# Side-chain swaps in a minibinder against a KATNIP domain-containing protein

The surface covered by the binder spanned two strand edges of the target, a hydrophobic helical face and the loops between them. The target was a KATNIP domain-containing protein from Neoptera, possibly a single domain of it, and the minibinder had 77 residues. All structures were modelled, and every effect on binding is a prediction drawn from them rather than a measurement.

Target sequence: MLDLEIVPERSLGCDAWEFVLGMHFSQSVAIIQSQVGTIRGVQVLYSDQNPLSVDLVINMPQDGIRLIFDPVAQRLKVIEIYNMKLVKLRYR

Starting binder sequence: MKTVSLNEFLEKIKAAAENGENPELAYIWANFVNSPEDPDEYYSAGKYTKTTEFSVIPSPETGGYMIRLERTYKKIQ

Here is the predicted structure of the unmutated complex.
């Protein structure tokens, strides 16, 4: 179970990584790939028919975390902690 | 909407760029490989307004609540 720190209006992270609002999709992918032993079962949700009209989503289902990117800019615009039972949360 | 693994997605957008079969997926690959390093500074040079929200809302997945951090950029003009 990850011990996550929420920085309101900025980020979600832990000792090993940080996802920052405004971060590029490529940078988020690099973080996830660097954490393959810890962050597992990662899914991408996208539109095959309208790829640039539907938000690009990284889902981390083992942690209950969803990262939502604008598909054109590829910038992180929403972080959702949709299953708070899977992580330990701290506010800053 | 499709759900794939991260590796499958990266191979799909790379293949689209190499084969030319889906220009919007090819765009995603091109943006992915040419991305700027600077996470928030792209929007900070006075060309965009920035709004940030922190909220606690219902979670459809669990029936409880979830935390949502949202940032919105709007181009000035």
């Amino acid at each position: 179970m990850l011990d996550l720190e929420i920085v309101p209006e900025r980020s979600l992270g832990c000792d090993a990584w940080e996802f920052v609002l405004g971060m590029h999709f490529s940078q988020s992918v690099a973080i996830i790939q660097s954490q393959v032993g810890t962050i597992r079962g990662v899914q991408v949700l996208y539109s095959d028919q309208n790829p640039l009209s539907v938000d690009l989503v990284i889902n981390m289902p083992q942690d209950g975390i969803r990262l939502i990117f604008d598909p054109v800019a590829q910038r992180l615009k929403v972080i959702e902690i949709y299953n708070m039972k899977l992580v330990k949360l701290r506010y800053r | 909407m499709k759900t794939v693994s991260l590796n499958e997605f990266l191979e799909k957008i790379k293949a689209a760029a190499e084969n030319g079969e889906n220009p919007e997926l090819a765009y995603i690959w091109a943006n992915f490989v040419n991305s700027p390093e600077d996470p928030d500074e792209y929007y900070s040079a006075g060309k965009y307004t920035k709004t940030t929200e922190f909220s606690v809302i219902p979670s459809p997945e669990t029936g409880g609540y979830m935390i949502r951090l949202e940032r919105t950029y709007k181009k000035i003009q």

Each step applied one or more swaps to the running best, initially the starting design. Swaps always refer to binder residues.

## The binder's third strand

Step 1 combined p.Leu69Lys and p.Arg71Lys. Leu69 had rested against target Ile6, while Arg71 had hydrogen-bonded to the backbone of target Glu9 and Leu21. In comparison to the running best, the variant showed a large predicted loss of affinity and was dropped. Both positions kept their backbone pairing, and Lys69 reached the backbone of target Val7 and Ser11. However, Lys71 lacked the arginine's side-chain hydrogen bonds, and binder residues 67 and 69 both left target Ile6. A charge in a hydrophobic site and the loss of the guanidinium group may each have contributed.

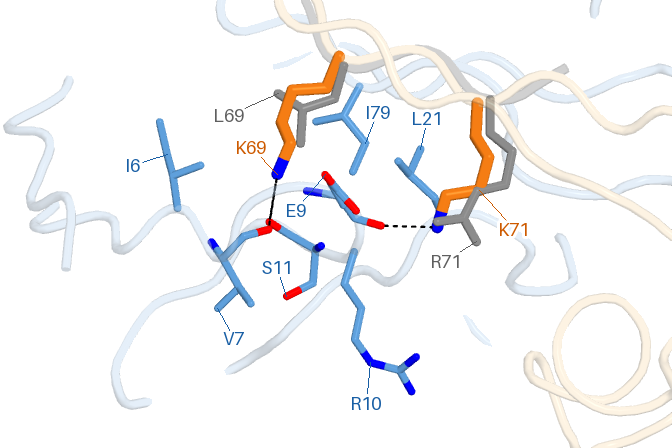
The p.Leu69Lys and p.Arg71Lys swaps near target Ile6, Glu9, Leu21 and Ile79, with old side chains gray, new ones orange and target residues blue. In every panel, a dashed line is a polar contact in that particular model; the discussion ignores those that don't recur across predictions.

Step 2 made p.Leu69Tyr alone, again replacing the leucine beside target Ile6. Carrying it, the binder was predicted to be weaker than the running best, so leucine stayed. Tyr69 touched target Ile6, Pro8, Ser11, Leu21 and Ile79 and hydrogen-bonded to the Ser11 backbone, but binder Ile67 again lost target Ile6. The site probably suited a compact aliphatic group better than a longer, polar-tipped one.

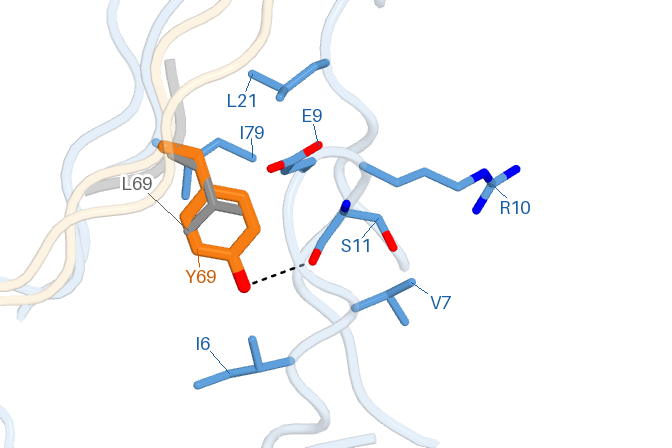
The p.Leu69Tyr swap among target Ile6, Ser11, Leu21 and Ile79.

## The N-terminal segment and the helical face

Step 3 paired p.Leu6Ala with p.Lys12Arg. Leu6 had contacted target Val29, Ile32 and Val44, and Lys12 had lain against target Tyr46. The modelled variant performed on par with the running best and was not kept. Ala6 only grazed the target, Arg12 took over binder Lys2's salt bridge to target Asp48, and binder Asn7 bonded to target Gln33. These polar gains may have offset the lost packing.

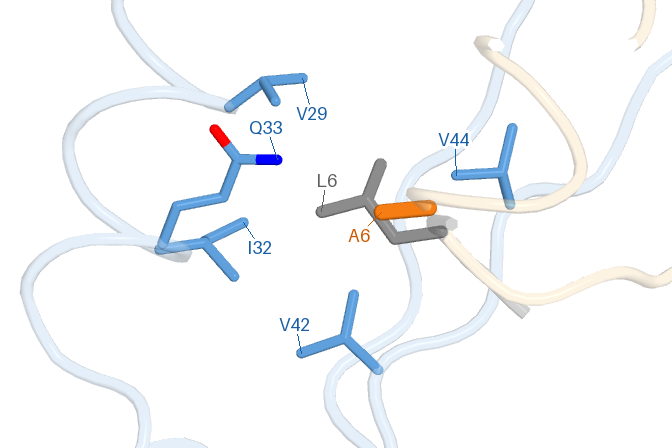
The p.Leu6Ala swap facing target Val29, Ile32, Val42 and Val44.

Step 4 introduced p.Tyr27Phe. Tyr27 had touched target Leu52 and Val72 and hydrogen-bonded to the Val72 backbone. From the models, it seemed that the variant bound about as strongly as the running best, which was retained. Phe27 preserved the packing without the hydrogen bond, suggesting that the hydroxyl added little.

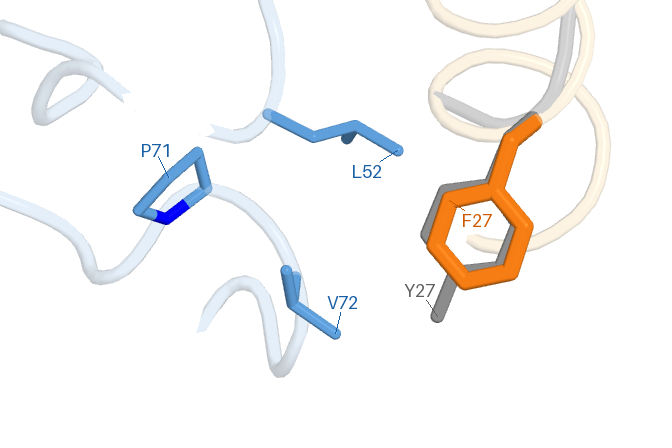
The p.Tyr27Phe swap beside target Leu52, Pro71 and Val72.

Step 5 joined p.Met1Ile and p.Asn7Thr. Met1 had covered target Leu45, Tyr46 and Val54, whereas Asn7 had only brushed target Gln33. For this variant, the interface was predicted to bind worse, and both swaps were discarded. Ile1 reached only Val54, and Thr7 made no lasting contact. Binder Leu6 also lost its backbone bond to target Val42, and binder Lys12 left target Tyr46. The N-terminal segment may have sat less snugly, though neither swap was isolated.

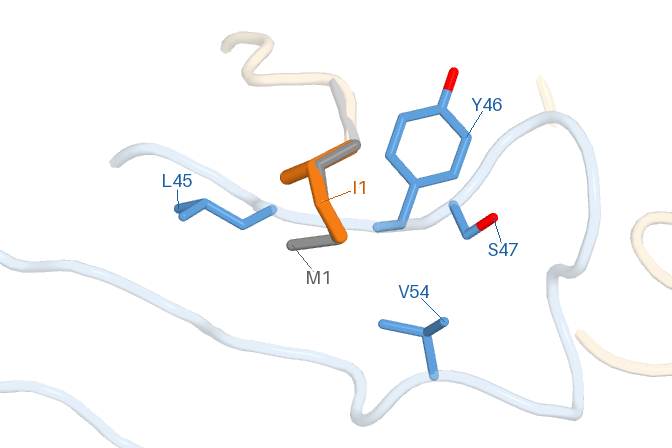
The p.Met1Ile swap near target Leu45, Tyr46 and Val54.

Step 6 made p.Ser35Gly, removing a side chain that had touched target His24 and hydrogen-bonded to target Ser26. Relative to the running best, the binder showed essentially no change in computed affinity, and serine stayed. Gly35 scarcely met either residue, while binder Pro36 gained target Gln27. The serine's hydrogen bond was apparently dispensable.

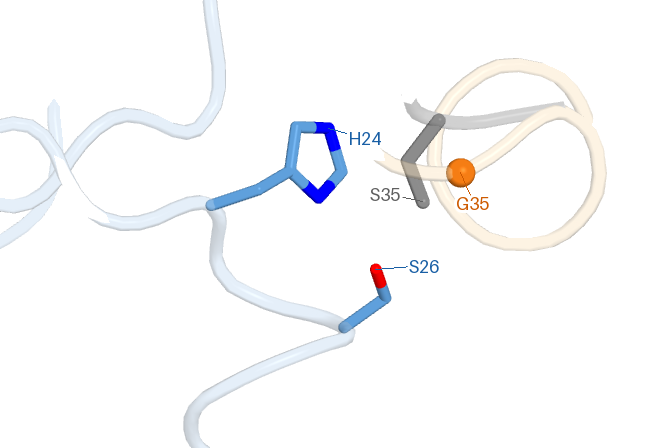
The p.Ser35Gly swap next to target His24 and Ser26.

Step 7 combined p.Lys12Met and p.Ile28Tyr, at positions that had rested on target Tyr46 and Leu52, respectively. With both, the binder was expected to be no different from the running best, and neither was adopted. Met12 kept Tyr46, and Tyr28 lay against target Pro51 and Leu52 and bonded to the Pro51 backbone. This gain may have been cancelled by the loss of hydrogen bonds from binder residues 24, 28 and 31.

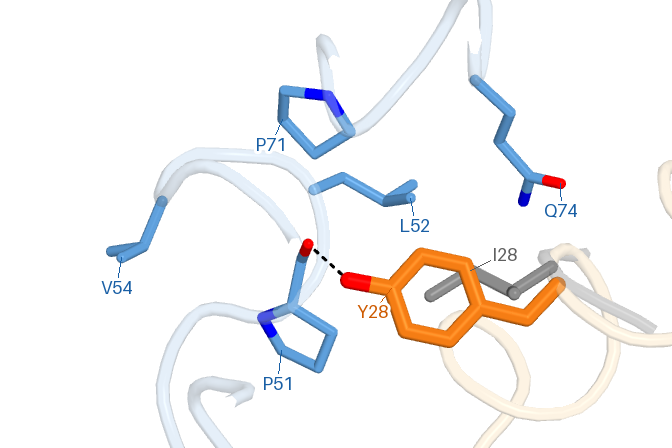
The p.Ile28Tyr swap near target Pro51, Leu52 and Gln74.

## Around the paired strands

Step 8 reversed a charge with p.Glu61Arg. Glu61 had formed a salt bridge with target Arg66 and leaned on target Tyr82. Against the target, the variant performed worse than the running best in the prediction and was set aside. Arg61 found no stable partner, and binder Ser59 and Thr62 lost target Tyr82 and Asn83. Repulsion from target Arg66 plausibly loosened the whole loop.

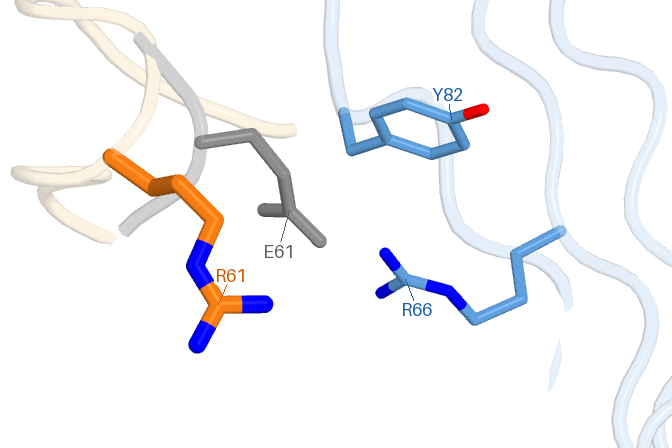
The p.Glu61Arg swap beside target Arg66 and Tyr82.

Step 9 introduced p.Tyr65Glu, replacing a ring that had made only glancing contact with target Met84. The variant seemed, by prediction, to bind more strongly and became the running best. Glu65 was just as marginal to the interface, and binder Asn31 lost its bond to the target Val72 backbone. The contacts did not explain the gain.

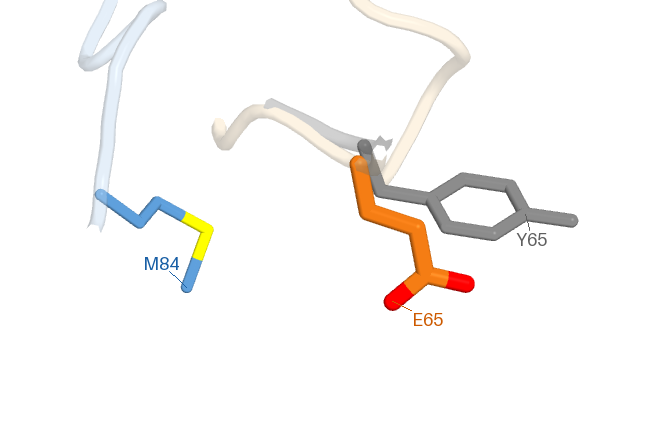
The p.Tyr65Glu swap near target Met84.

Step 10, built on the Glu65 design, paired p.Lys2Tyr with p.Thr52Asp. Lys2 had formed a salt bridge with target Asp48, and Thr52 had touched target Glu9. The resulting interface was computed to bind far worse, and the pair was dropped. Tyr2 kept its backbone pairing with target Tyr46 but could not supply the salt bridge, while Asp52 left Glu9 and only skimmed target Tyr91. Losing one attraction and placing like charges together could both have been costly.

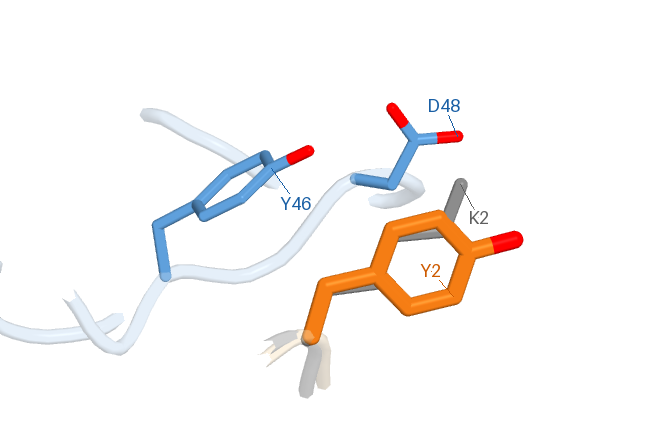
The p.Lys2Tyr swap beside target Tyr46 and Asp48.

Step 11 made p.Thr3Lys, where threonine had lain across target Gln43 and Leu45. Compared with the running best, the binder showed no appreciable change in predicted affinity, so threonine remained. Lys3 touched the same residues, probably because its aliphatic stem served equally well.

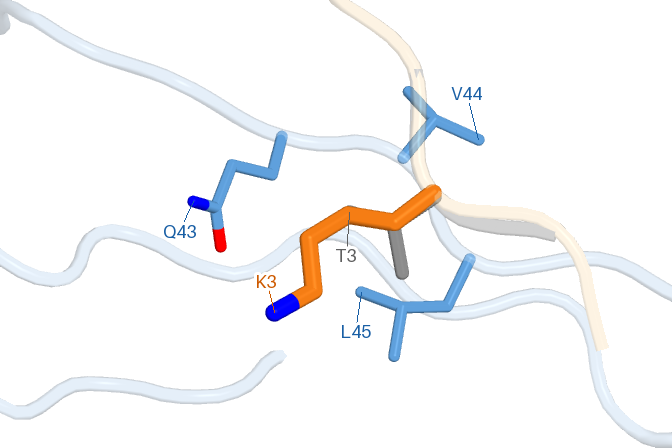
The p.Thr3Lys swap along target Gln43, Val44 and Leu45.

## The second helix and adjoining surfaces

Step 12 revisited p.Tyr27Phe in the Glu65 design, removing the hydroxyl that bonded to the target Val72 backbone. Carrying it, the binder was predicted to match the running best, which stood. The ring still met target Leu52 and Val72, and again appeared to be the useful part.

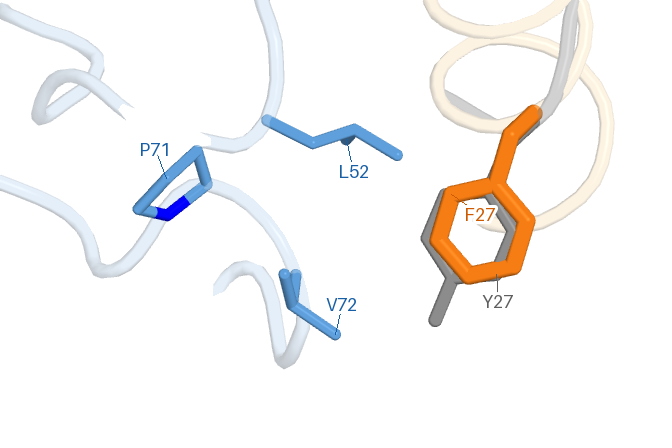
The p.Tyr27Phe swap with target Leu52, Pro71 and Val72.

Step 13 introduced p.Asn34Ser at a loop position without persistent target contact. The modelled variant performed on par with the running best and was not retained. Ser34 also stayed clear of the target. Binder Ser35 and Asp38 lost their contacts while binder Pro36 met target His24, suggesting that the loop could rearrange at little cost.

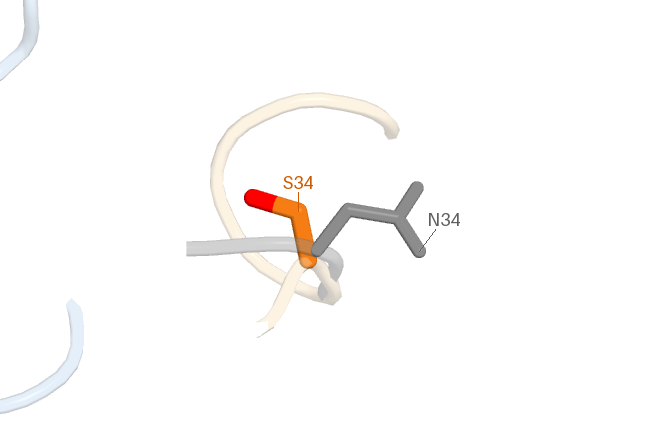
The p.Asn34Ser swap, with no target residue close enough to be drawn.

Step 14 combined p.Ile28Lys and p.Thr52Pro. Ile28 had nestled against target Leu52, and Thr52 against target Glu9. The models indicated that the variant bound much less strongly than the running best, and it was discarded. Lys28 left Leu52 and bonded to the backbone of target Pro51 and Pro71. Pro52 kept Glu9, but binder Phe54 lost target Pro8 and binder Ile67 lost target Tyr91. A charge at a nonpolar site, a proline distorting the strand, or both could have been responsible.

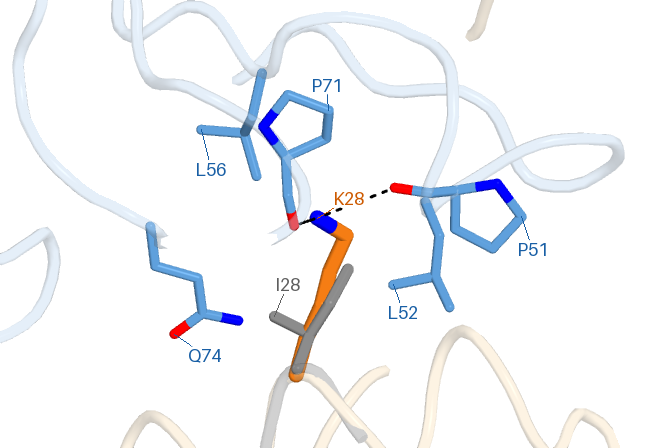
The p.Ile28Lys swap among target Pro51, Leu52, Pro71 and Gln74.

Step 15 brought together p.Tyr27Phe and p.Ser35Gly, removing the hydroxyls that had bonded to target Val72 and Ser26. The interface was predicted to bind no differently, and the running best was kept. Phe27 maintained its packing and Gly35 hardly reached the target, so both hydroxyls appeared expendable even together.

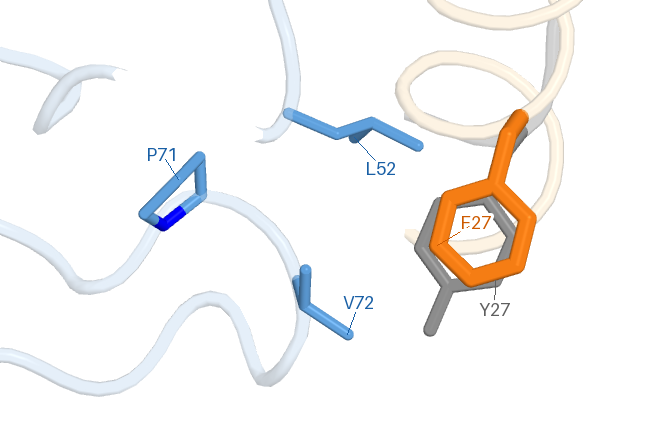
The p.Tyr27Phe swap against target Leu52, Pro71 and Val72.

Step 16 paired p.Leu25Met with p.Phe54Tyr. Leu25 had contacted target Tyr46 and Pro51, and Phe54 had contacted target Pro8 and Tyr91. Set against the running best, the binder showed about the same computed affinity, and neither swap was carried forward. Both replacements preserved these contacts, as their similar chemistry would suggest. A new hydrogen bond from Tyr54 to target Tyr91 brought no evident benefit.

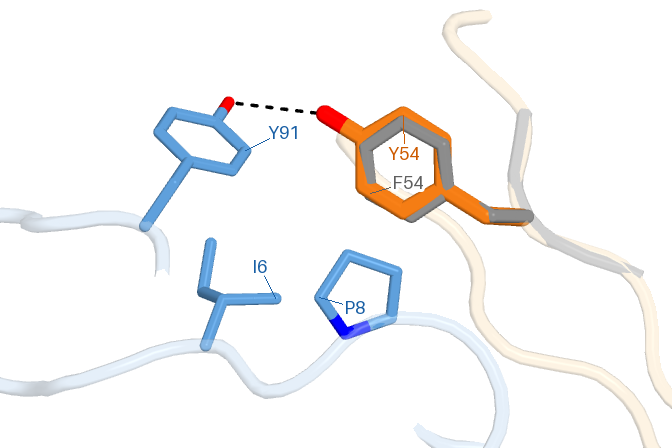
The p.Phe54Tyr swap near target Ile6, Pro8 and Tyr91.

Step 17 made p.Pro39Ala, where proline had lightly brushed target Gly22, Met23, Gln27 and Arg75. With this swap, the binder was expected to be no different from the running best, which was left unchanged. Ala39 settled against Gly22, the backbone bond to Arg75 passed from binder Asp38 to Glu37, and binder Ser35 lost its bond to target Ser26. These exchanges seemed to balance.

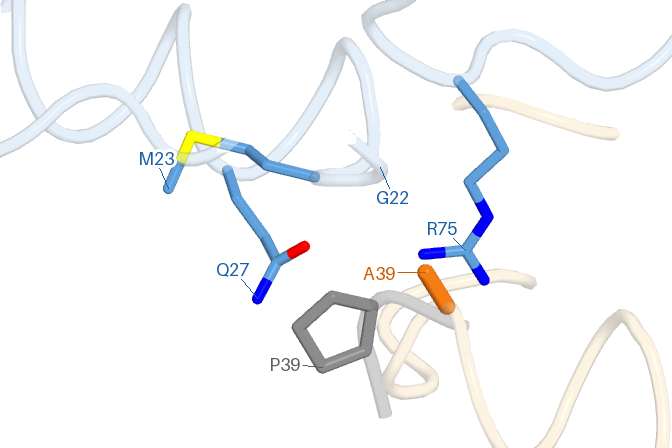
The p.Pro39Ala swap near target Gly22, Met23, Gln27 and Arg75.

Step 18 introduced p.Asp40Glu at a position only loosely touching target Leu21, Gly22 and Arg75. In the prediction, the variant performed level with the running best and was not adopted. Glu40 merely grazed Leu21, so the longer acid presumably had little to engage.

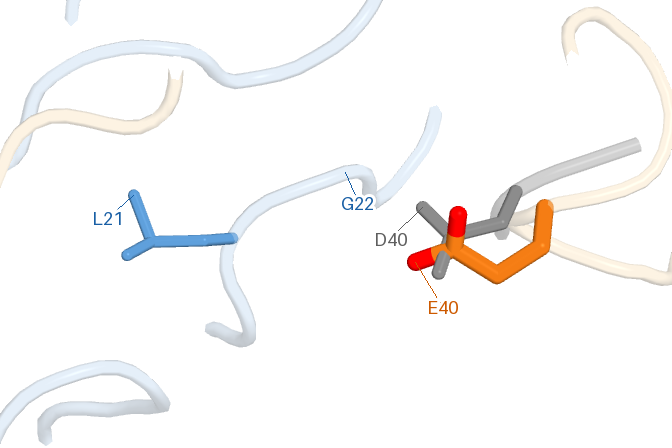
The p.Asp40Glu swap near target Leu21 and Gly22.

Step 19 combined p.Pro39Ala with p.Ala45Pro. Pro39 had skirted the target around Gly22, and Ala45 had made no consistent contact. It seemed from the models that the variant bound more strongly, and it became the running best. The loop shifted much as in step 17, and binder Pro36 and Leu69 additionally met target His24 and Leu21, respectively, while Pro45 stayed off the target. Since p.Pro39Ala alone had been neutral, the gain pointed to Pro45, perhaps through stiffening of the loop, although it may have required Ala39 as well.

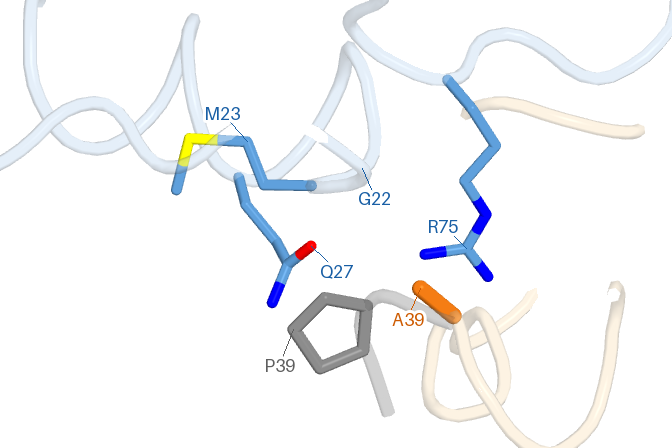
The p.Pro39Ala swap with target Gly22, Met23, Gln27 and Arg75.

## The interface as a whole

The best design overall carried p.Pro39Ala, p.Ala45Pro and p.Tyr65Glu. It was predicted to bind far better than the starting design, and its interface was modelled with confidence.

Final binder sequence: MKTVSLNEFLEKIKAAAENGENPELAYIWANFVNSPEDADEYYSPGKYTKTTEFSVIPSPETGGEMIRLERTYKKIQ

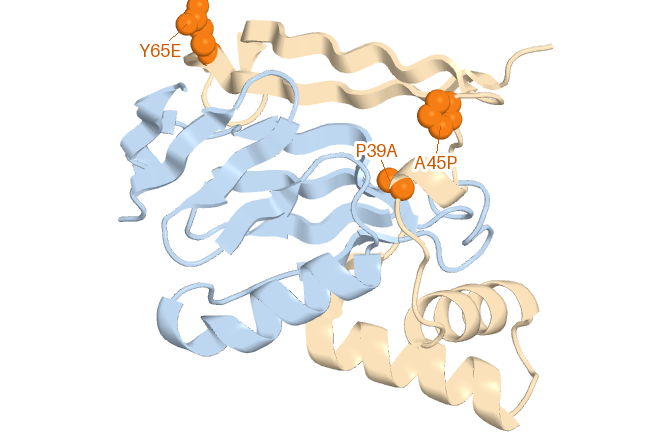
The final complex, with the target pale blue, the binder pale orange and side chains that differ from the start as orange spheres.

The predictions favored a binder that paired with both strand edges, through residues 2 and 4 at target Tyr46 and Val44, and residues 67, 69 and 71 at target Ile81, Ile79 and Lys77. Between them, binder Phe9 and Phe32 covered the hydrophobic face around target Phe25, although neither was varied. Position 69 preferred leucine to tyrosine beside target Ile6, and position 61 preferred an acid facing target Arg66. An aromatic ring at 27 sufficed without its hydroxyl, and positions 3, 34, 35 and 40 tolerated the swaps tried. The gains came from peripheral positions, with glutamate at 65 and proline at 45 alongside alanine at 39.

The models argued against a positive charge at 61 and against counting on extra hydrogen bonds alone. On the less certain evidence of paired swaps, they also favored keeping Met1, Asn7, Thr52, Arg71 and a basic residue near target Asp48, and avoiding lysine at the nonpolar positions 28 and 69.